User: The site on this Type VI secretion protein from Acinetobacter sp. C16S1 mixes aromatic rings, charged side chains and a loop with exposed backbone. How can a 73-residue minibinder satisfy both its oily and its polar parts?

Target: MICILSFIFLTTACHAKSYNLTQEQMQIKNFGFSYCLTKFNSKPLSDEASKAMGGYFQKGNHDENAYKNIKEFINNYVVNDNNVYKDTNDKSILMTCLDLYNLKEYNDIVKKQDKFIFR

Starting binder: NYKEIALELIELMRKVNEDLKERAPEYEEEVEKANEEEKERLIQYFILVLEEVEDEMTEEQKKILEELKKKAS

Folding the sequences together gives this model.
């Protein structure tokens, strides 16, 4: 009896289904995350974030109003987050932005920008 | 035409604040590398960047920005 080992290369079929975002939606979502990271007080970190922000803008296909809406949402989020978390006073910008990235409400506002995709 | 508009936006950035002045050479390099579609998109990005710092701009600088936005539309 001969056991034949087949080379079955697993394709990248294991994607988490939790996102349900198109490629265009992901580009502006990542623009917003990069914009959030520009709020680092450290100039080297904020400069790197600004570079990423420009990169995701260039890869995207939304008109400028979409990006303004995303920035407005993030600005309001950051203000509200600081107000809720006064006890520790020093919540990491990285943690704030990761919490934003995982919010359902953030995914919802990202999807709402589809009306601004160029056709 | 897009190259001229993009470079004028970068020159405006140089005058507004030190962070934008520091970024300007990299932005100029991006304009030089860009094809026509990419230049148009860079123009929109540069407008977005300048609008974020509008509170640091003089009235003359705001007028220049509005003229450049009209040229780009």
């Amino acid at each position: 009896m001969i056991c034949i080992l087949s080379f079955i290369f697993l394709t990248t079929a294991c994607h988490a289904k939790s996102y349900n975002l198109t490629q265009e939606q992901m580009q502006i979502k990542n623009f917003g995350f990069s914009y959030c990271l520009t709020k680092f007080n450290s100039k080297p970190l904020s400069d790197e974030a600004s570079k990423a922000m420009g990169g995701y803008f260039q890869k995207g296909n939304h008109d400028e109003n979409a990006y303004k809406n995303i920035k407005e949402f993030i600005n309001n989020y950051v203000v509200n987050d600081n107000n809720v978390y006064k006890d520790t006073n020093d919540k990491s910008i990285l943690m704030t932005c990761l919490d934003l990235y995982n919010l359902k409400e953030y995914n919802d506002i990202v999807k709402k920008q589809d009306k601004f995709i160029f056709r | 035409n897009y190259k001229e508009i993009a470079l004028e936006l970068i020159e405006l950035m140089r005058k507004v604040n030190e962070d934008l002045k520091e970024r300007a050479p990299e932005y100029e390099e991006e304009v030089e590398k860009a094809n026509e579609e990419e230049k148009e998109r860079l123009i929109q990005y540069f407008i977005l960047v300048l609008e974020e710092v509008e509170d640091e701009m003089t009235e003359e600088q705001k007028k220049i920005l509005e003229e450049l936005k009209k040229k780009a539309s």

Model: It has to cover nonpolar surface while giving partners to the polar groups it shields from water. At the start, binder helix 3 lies against target F57, and helix 2 offers acidic side chains to target K43. Every structure and binding outcome here is computed, and none is measured. Each design is compared with the reference, the best binder so far.

User: Binder R41 hydrogen-bonds to target Y67 and the backbone of F57, G60 and H62. L42 touches target Q58, L48 rests among F31, F57, Y67 and K68, and E51 pairs with K68. Would R41→K + L42→V + L48→Q + E51→G strengthen the predicted grip?

Model: No, it weakens it greatly, and no reliable bound arrangement emerges. Hydrogen bonds, nonpolar contact and a salt bridge are all at risk together, so no single substitution can be blamed.

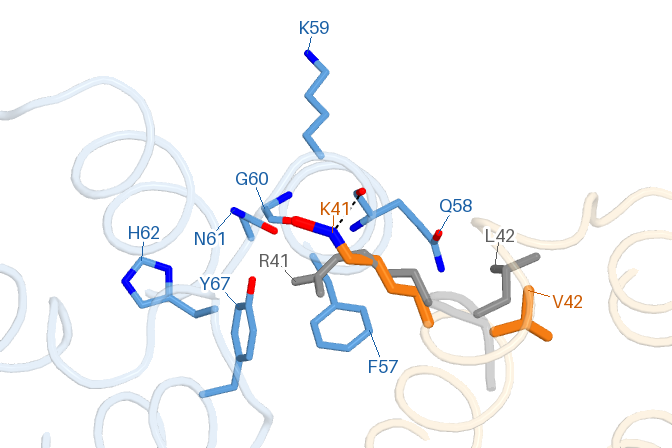
R41→K and L42→V near target F57, Q58 and G60, with old side chains gray, new ones orange and target residues blue. Here and below, any dashes link polar atoms that lie close in one sampled model; a bond that most other predictions lack is treated as absent in the text.

User: Binder Q44 leans on target F57, while E52 hydrogen-bonds to Y35 and pairs with K71. What consequence does Q44→M + E52→D have?

Model: Predicted binding becomes much stronger, and this is the new reference. M44 lies against target F57, D63 and E64. D52 keeps the K71 salt bridge, though the Y35 bond goes, as does L48's contact with F31. Methionine plausibly covers the ring better than an amide, but the two substitutions share the credit.

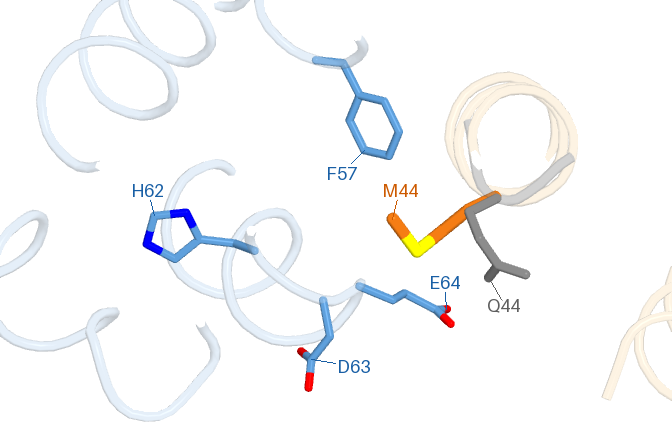
Q44→M beside target F57, D63 and E64.

User: Binder R41 still holds the target loop, and L48 touches F57, Y67 and K68. Is R41→E + L48→K expected to be enhancing, neutral or detrimental?

Model: Strongly detrimental, with no credible complex predicted. Glutamate cannot donate hydrogen bonds to backbone carbonyls, and lysine brings positive charge near target K68. Either could be responsible.

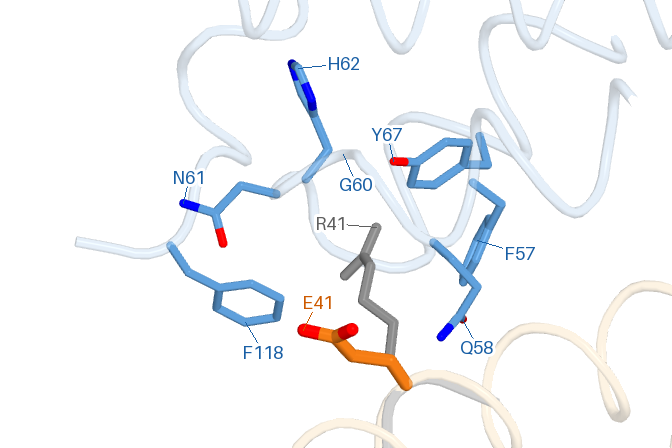
R41→E near target F57, G60 and H62, overlaid on the reference pose.

User: Does L48→N alone, at that same spot against target F57 and Y67, make the modelled binder stickier?

Model: No, far less sticky, and its placement becomes uncertain. A short, polar amide probably cannot replace leucine's nonpolar contact with the rings.

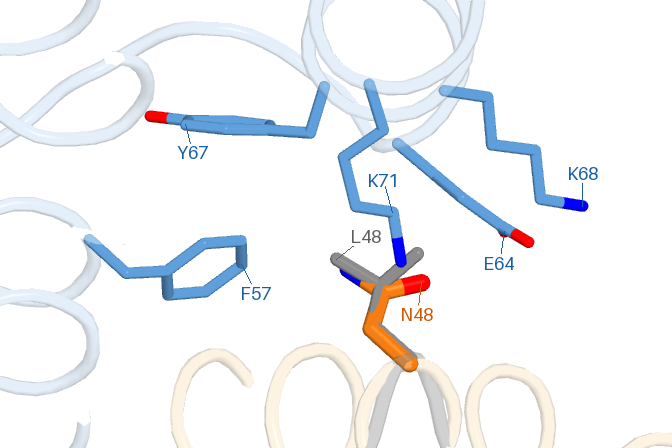
L48→N near target F57, Y67 and K68, overlaid on the reference pose.

User: Binder Y2, K15, E37 and V49 have no consistent contact with the target. What does Y2→N + K15→G + E37→K + V49→L do?

Model: It enhances predicted binding, and all four carry forward into the new reference. Only L49 reaches the target, grazing M53. So light a touch does not explain the gain or show which substitution matters.

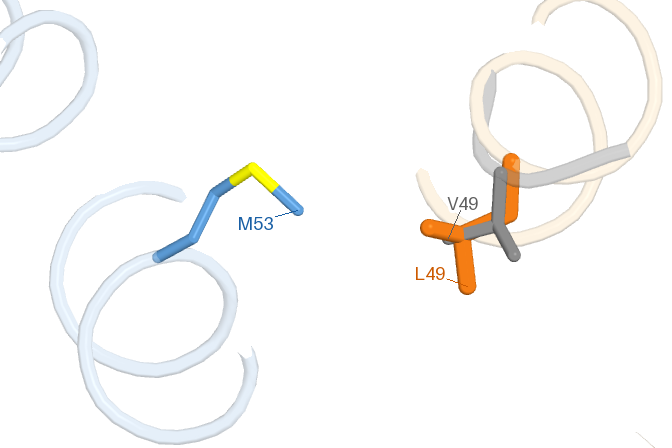
V49→L beside target M53.

User: Binder E22 forms a salt bridge with target K43, and L42 rests on Q58. Does E22→W + L42→T retain less predicted affinity than the reference?

Model: Yes, it retains less. W22 only brushes target D47, while T42 hydrogen-bonds to Q58. That bond may not repay the lost charge pair and leucine contact.

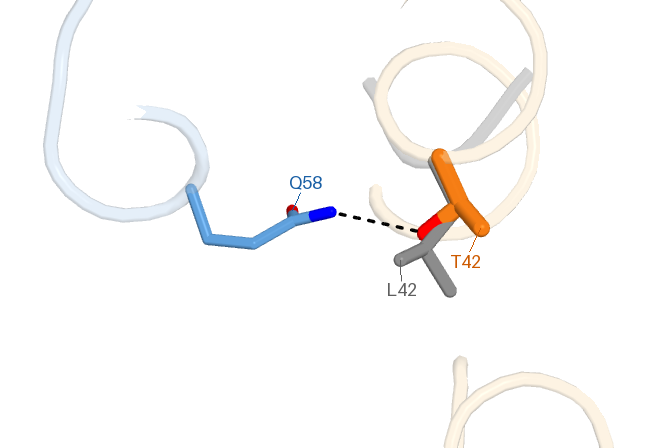
L42→T beside target Q58.

User: Binder E26 skims target K51, and L48 now touches F57, E64, Y67 and K68. Would E26→V + L48→R tighten the modelled grip?

Model: No, it loosens it severely, leaving no trustworthy pose. Arginine's charge likely suits the aromatic patch poorly, despite nearby E64, although V26 may contribute.

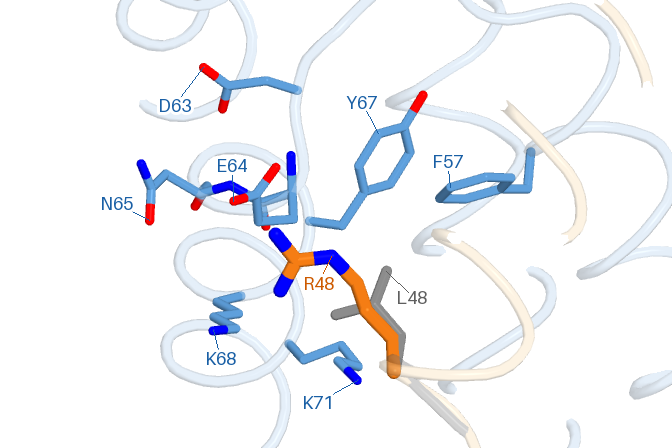
L48→R among target F57, E64, Y67 and K68, overlaid on the reference pose.

User: Besides E26's light touch on target K51, binder E30, I43 and K70 make no lasting contact. What follows from E26→D + E30→Q + I43→V + K70→E?

Model: Predicted binding is about unchanged, so the reference stays. None of the new residues engages the target steadily, which suggests that the touch on K51 is worth little here.

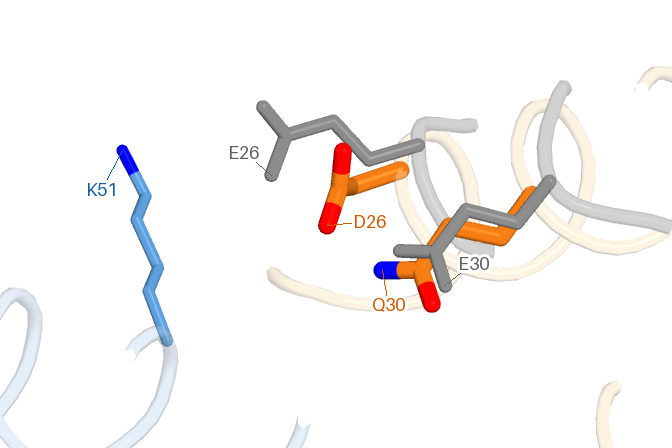
E26→D and E30→Q with target K51.

User: Binder E38 has a backbone hydrogen bond with target Q58, and R41 bonds to F57, G60, H62 and Y67. How would you classify E38→R + R41→K?

Model: As strongly detrimental to predicted affinity. R38 hardly reaches Q58. K41 keeps the backbone bonds to F57 and G60 but loses H62 and Y67. Binder R23 also lets go of target S50, and L42 of Q58. Lysine's single amino group probably cannot span the partners that arginine's broad guanidinium reaches, though R38 clouds the comparison.

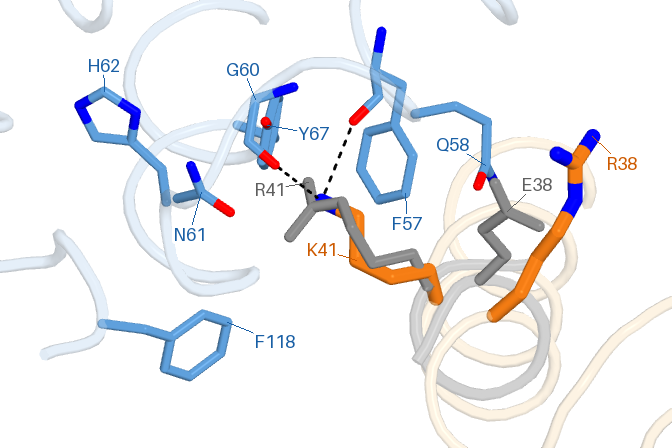
R41→K and E38→R near target F57, Q58, H62 and Y67.

User: Binder L48 sits against target F57, E64, Y67 and K68. Is L48→Q by itself predicted to be stickier?

Model: No, much less sticky. Q48 hydrogen-bonds to target K71 in place of leucine's contacts, and binder E38 loses its bond to Q58. A polar bond seems a poor trade for covering the rings.

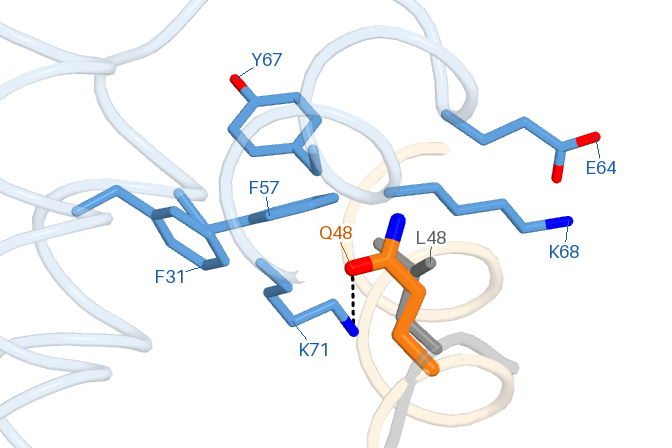
L48→Q near target F57, Y67 and K71.

User: Binder M44 lies across target F57, D63 and E64. Explain what M44→K does.

Model: It impairs predicted binding. K44 still touches F57 and adds a salt bridge with E64, and binder R41 gains contact with Q58. However, the D63 contact goes, binder R23 loses its salt bridge with D47, and L48 leaves Y67. The new charge pair may not cover the cost of partly burying lysine.

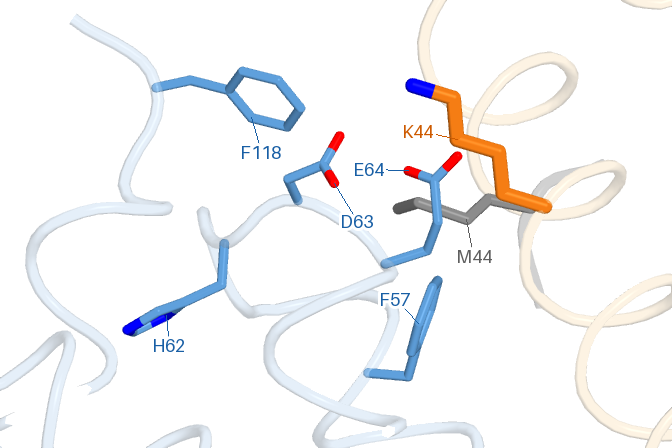
M44→K beside target F57, D63 and E64.

User: Does M44→N, replacing that same methionine over target F57, keep less predicted affinity than the reference?

Model: Yes, far less. N44 makes only glancing contact with F57 and E64, and binder R41 loses its bond to the H62 backbone. Reach appears to matter, since lysine, with its longer carbon chain, fares less badly.

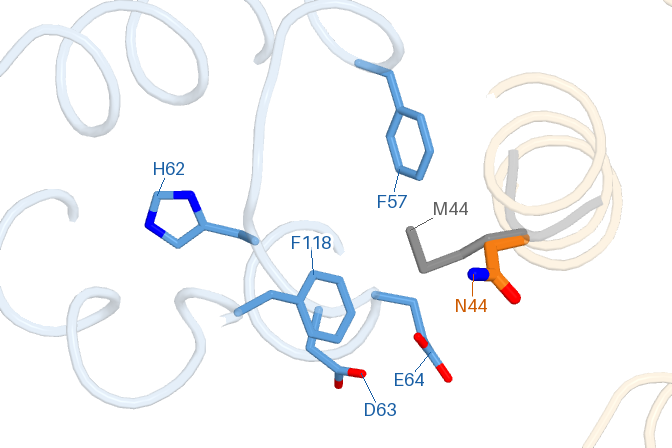
M44→N near target F57, H62 and E64.

User: Next to M44, binder Y45 covers target M53, G54 and F57 and hydrogen-bonds to the G54 backbone. Would M44→R + Y45→T strengthen the computed grip?

Model: No, it weakens it sharply, and the binder finds no convincing position. Threonine is probably too small to replace the ring, and arginine adds charge beside F57, but their effects cannot be separated.

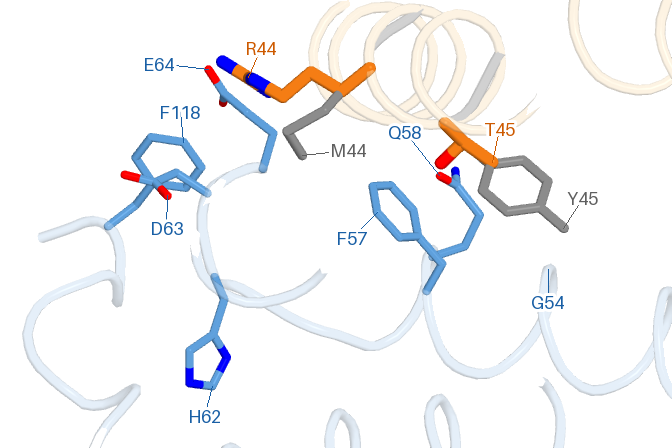
Y45→T and M44→R near target G54, F57 and E64, overlaid on the reference pose.

User: What consequence does Y45→R alone have, where tyrosine lies over target G54?

Model: Predicted binding becomes much weaker, without a dependable complex. Glycine has no side chain, leaving a flat patch of helix that likely suits a ring better than a flexible, charged chain.

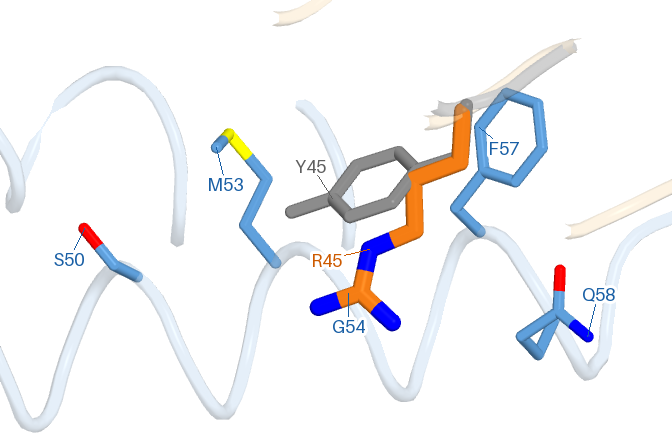
Y45→R near target M53, G54 and F57, overlaid on the reference pose.

User: Binder R23 pairs with target D47 and hydrogen-bonds to S50, while E38 has its backbone bond with Q58. Is R23→Q + E38→Y enhancing, neutral or detrimental?

Model: Highly detrimental in the prediction, which settles on no clear pose. Glutamine cannot form the salt bridge, and tyrosine may crowd Q58. The cause remains open.

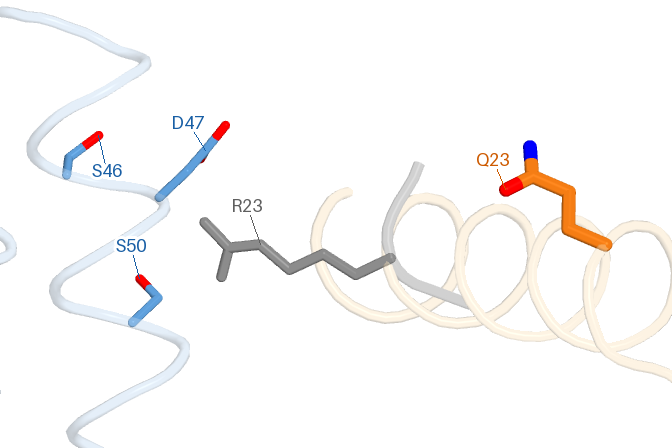
R23→Q near target D47 and S50, overlaid on the reference pose.

User: Binder R23, E38, R41 and M44 engage target D47, Q58, the loop and F57, respectively. Does R23→A + E38→N + R41→H + M44→K make the modelled binder stickier?

Model: No, far less sticky, with no well-defined complex. K44 is already unfavorable alone, and the shorter A23 and H41 probably cannot reach the arginines' partners.

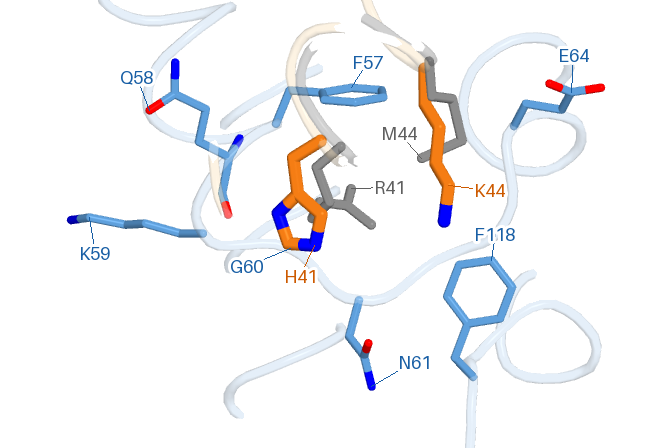
R41→H and M44→K near target F57, G60 and E64.

User: Binder L48 contacts target F57, E64, Y67 and K68. What does L48→M do?

Model: It enhances predicted binding and becomes the reference. M48 keeps F57 and trades the other contacts for F31 and K71. The gain comes despite binder E51 losing its salt bridge with K68 and R23 its bond to S50. Methionine stays nonpolar, unlike the other replacements here, and its longer, flexible chain plausibly fits better between the phenylalanines.

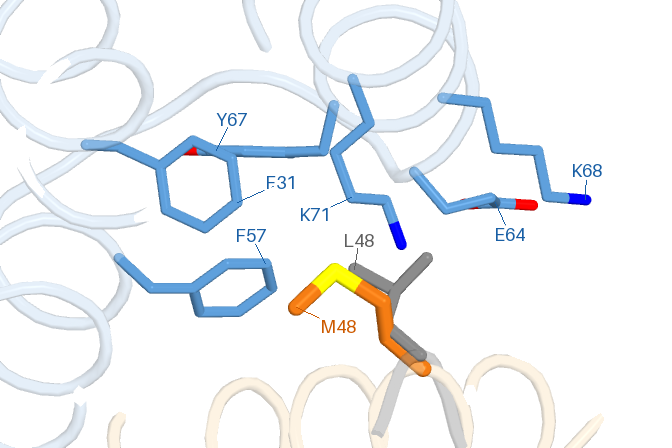
L48→M among target F31, F57 and K71.

User: Which design is best overall?

Model: The one carrying Y2→N + K15→G + E37→K + Q44→M + L48→M + V49→L + E52→D. It is predicted to bind far better than the start, with a confidently modelled interface.

Final binder: NNKEIALELIELMRGVNEDLKERAPEYEEEVEKANEKEKERLIMYFIMLLEDVEDEMTEEQKKILEELKKKAS

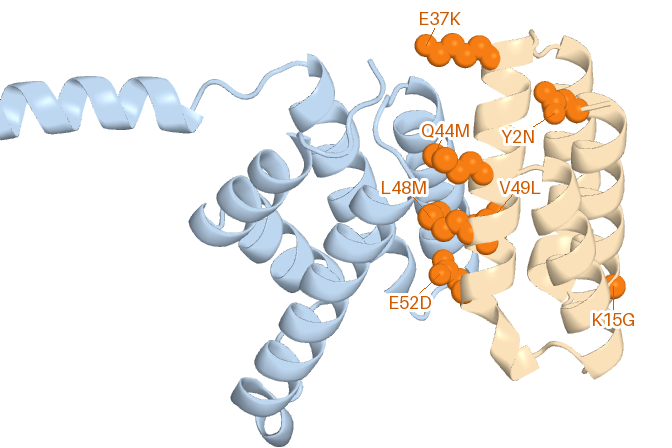
The whole final complex, with the target pale blue, the binder pale orange and side chains that differ from the start as orange spheres.

User: What does this target want from a binder?

Model: The predictions favor a helix that surrounds target F57, using binder positions 41, 44, 45 and 48. They favor long, nonpolar side chains at 44 and 48, with methionine the best tried at both, and tyrosine at 45 over target M53 and G54. Arginine at 41 supplies hydrogen bonds to the loop backbone and Y67. Every design replacing it fares far worse, though always with other substitutions present.

Around that core, binder E38 and L42 hold target Q58, and acidic residues meet the target's lysines: D19 and E22 with K43, E26 with K51, and D52 with K71. Their individual worth is less certain, as is that of binder R23.

The predictions disfavor short or charged side chains at 44, polar or charged ones at 48, and loss of the ring at 45. Here, a new hydrogen bond or salt bridge is not expected to make up for poorer nonpolar contact around target F57.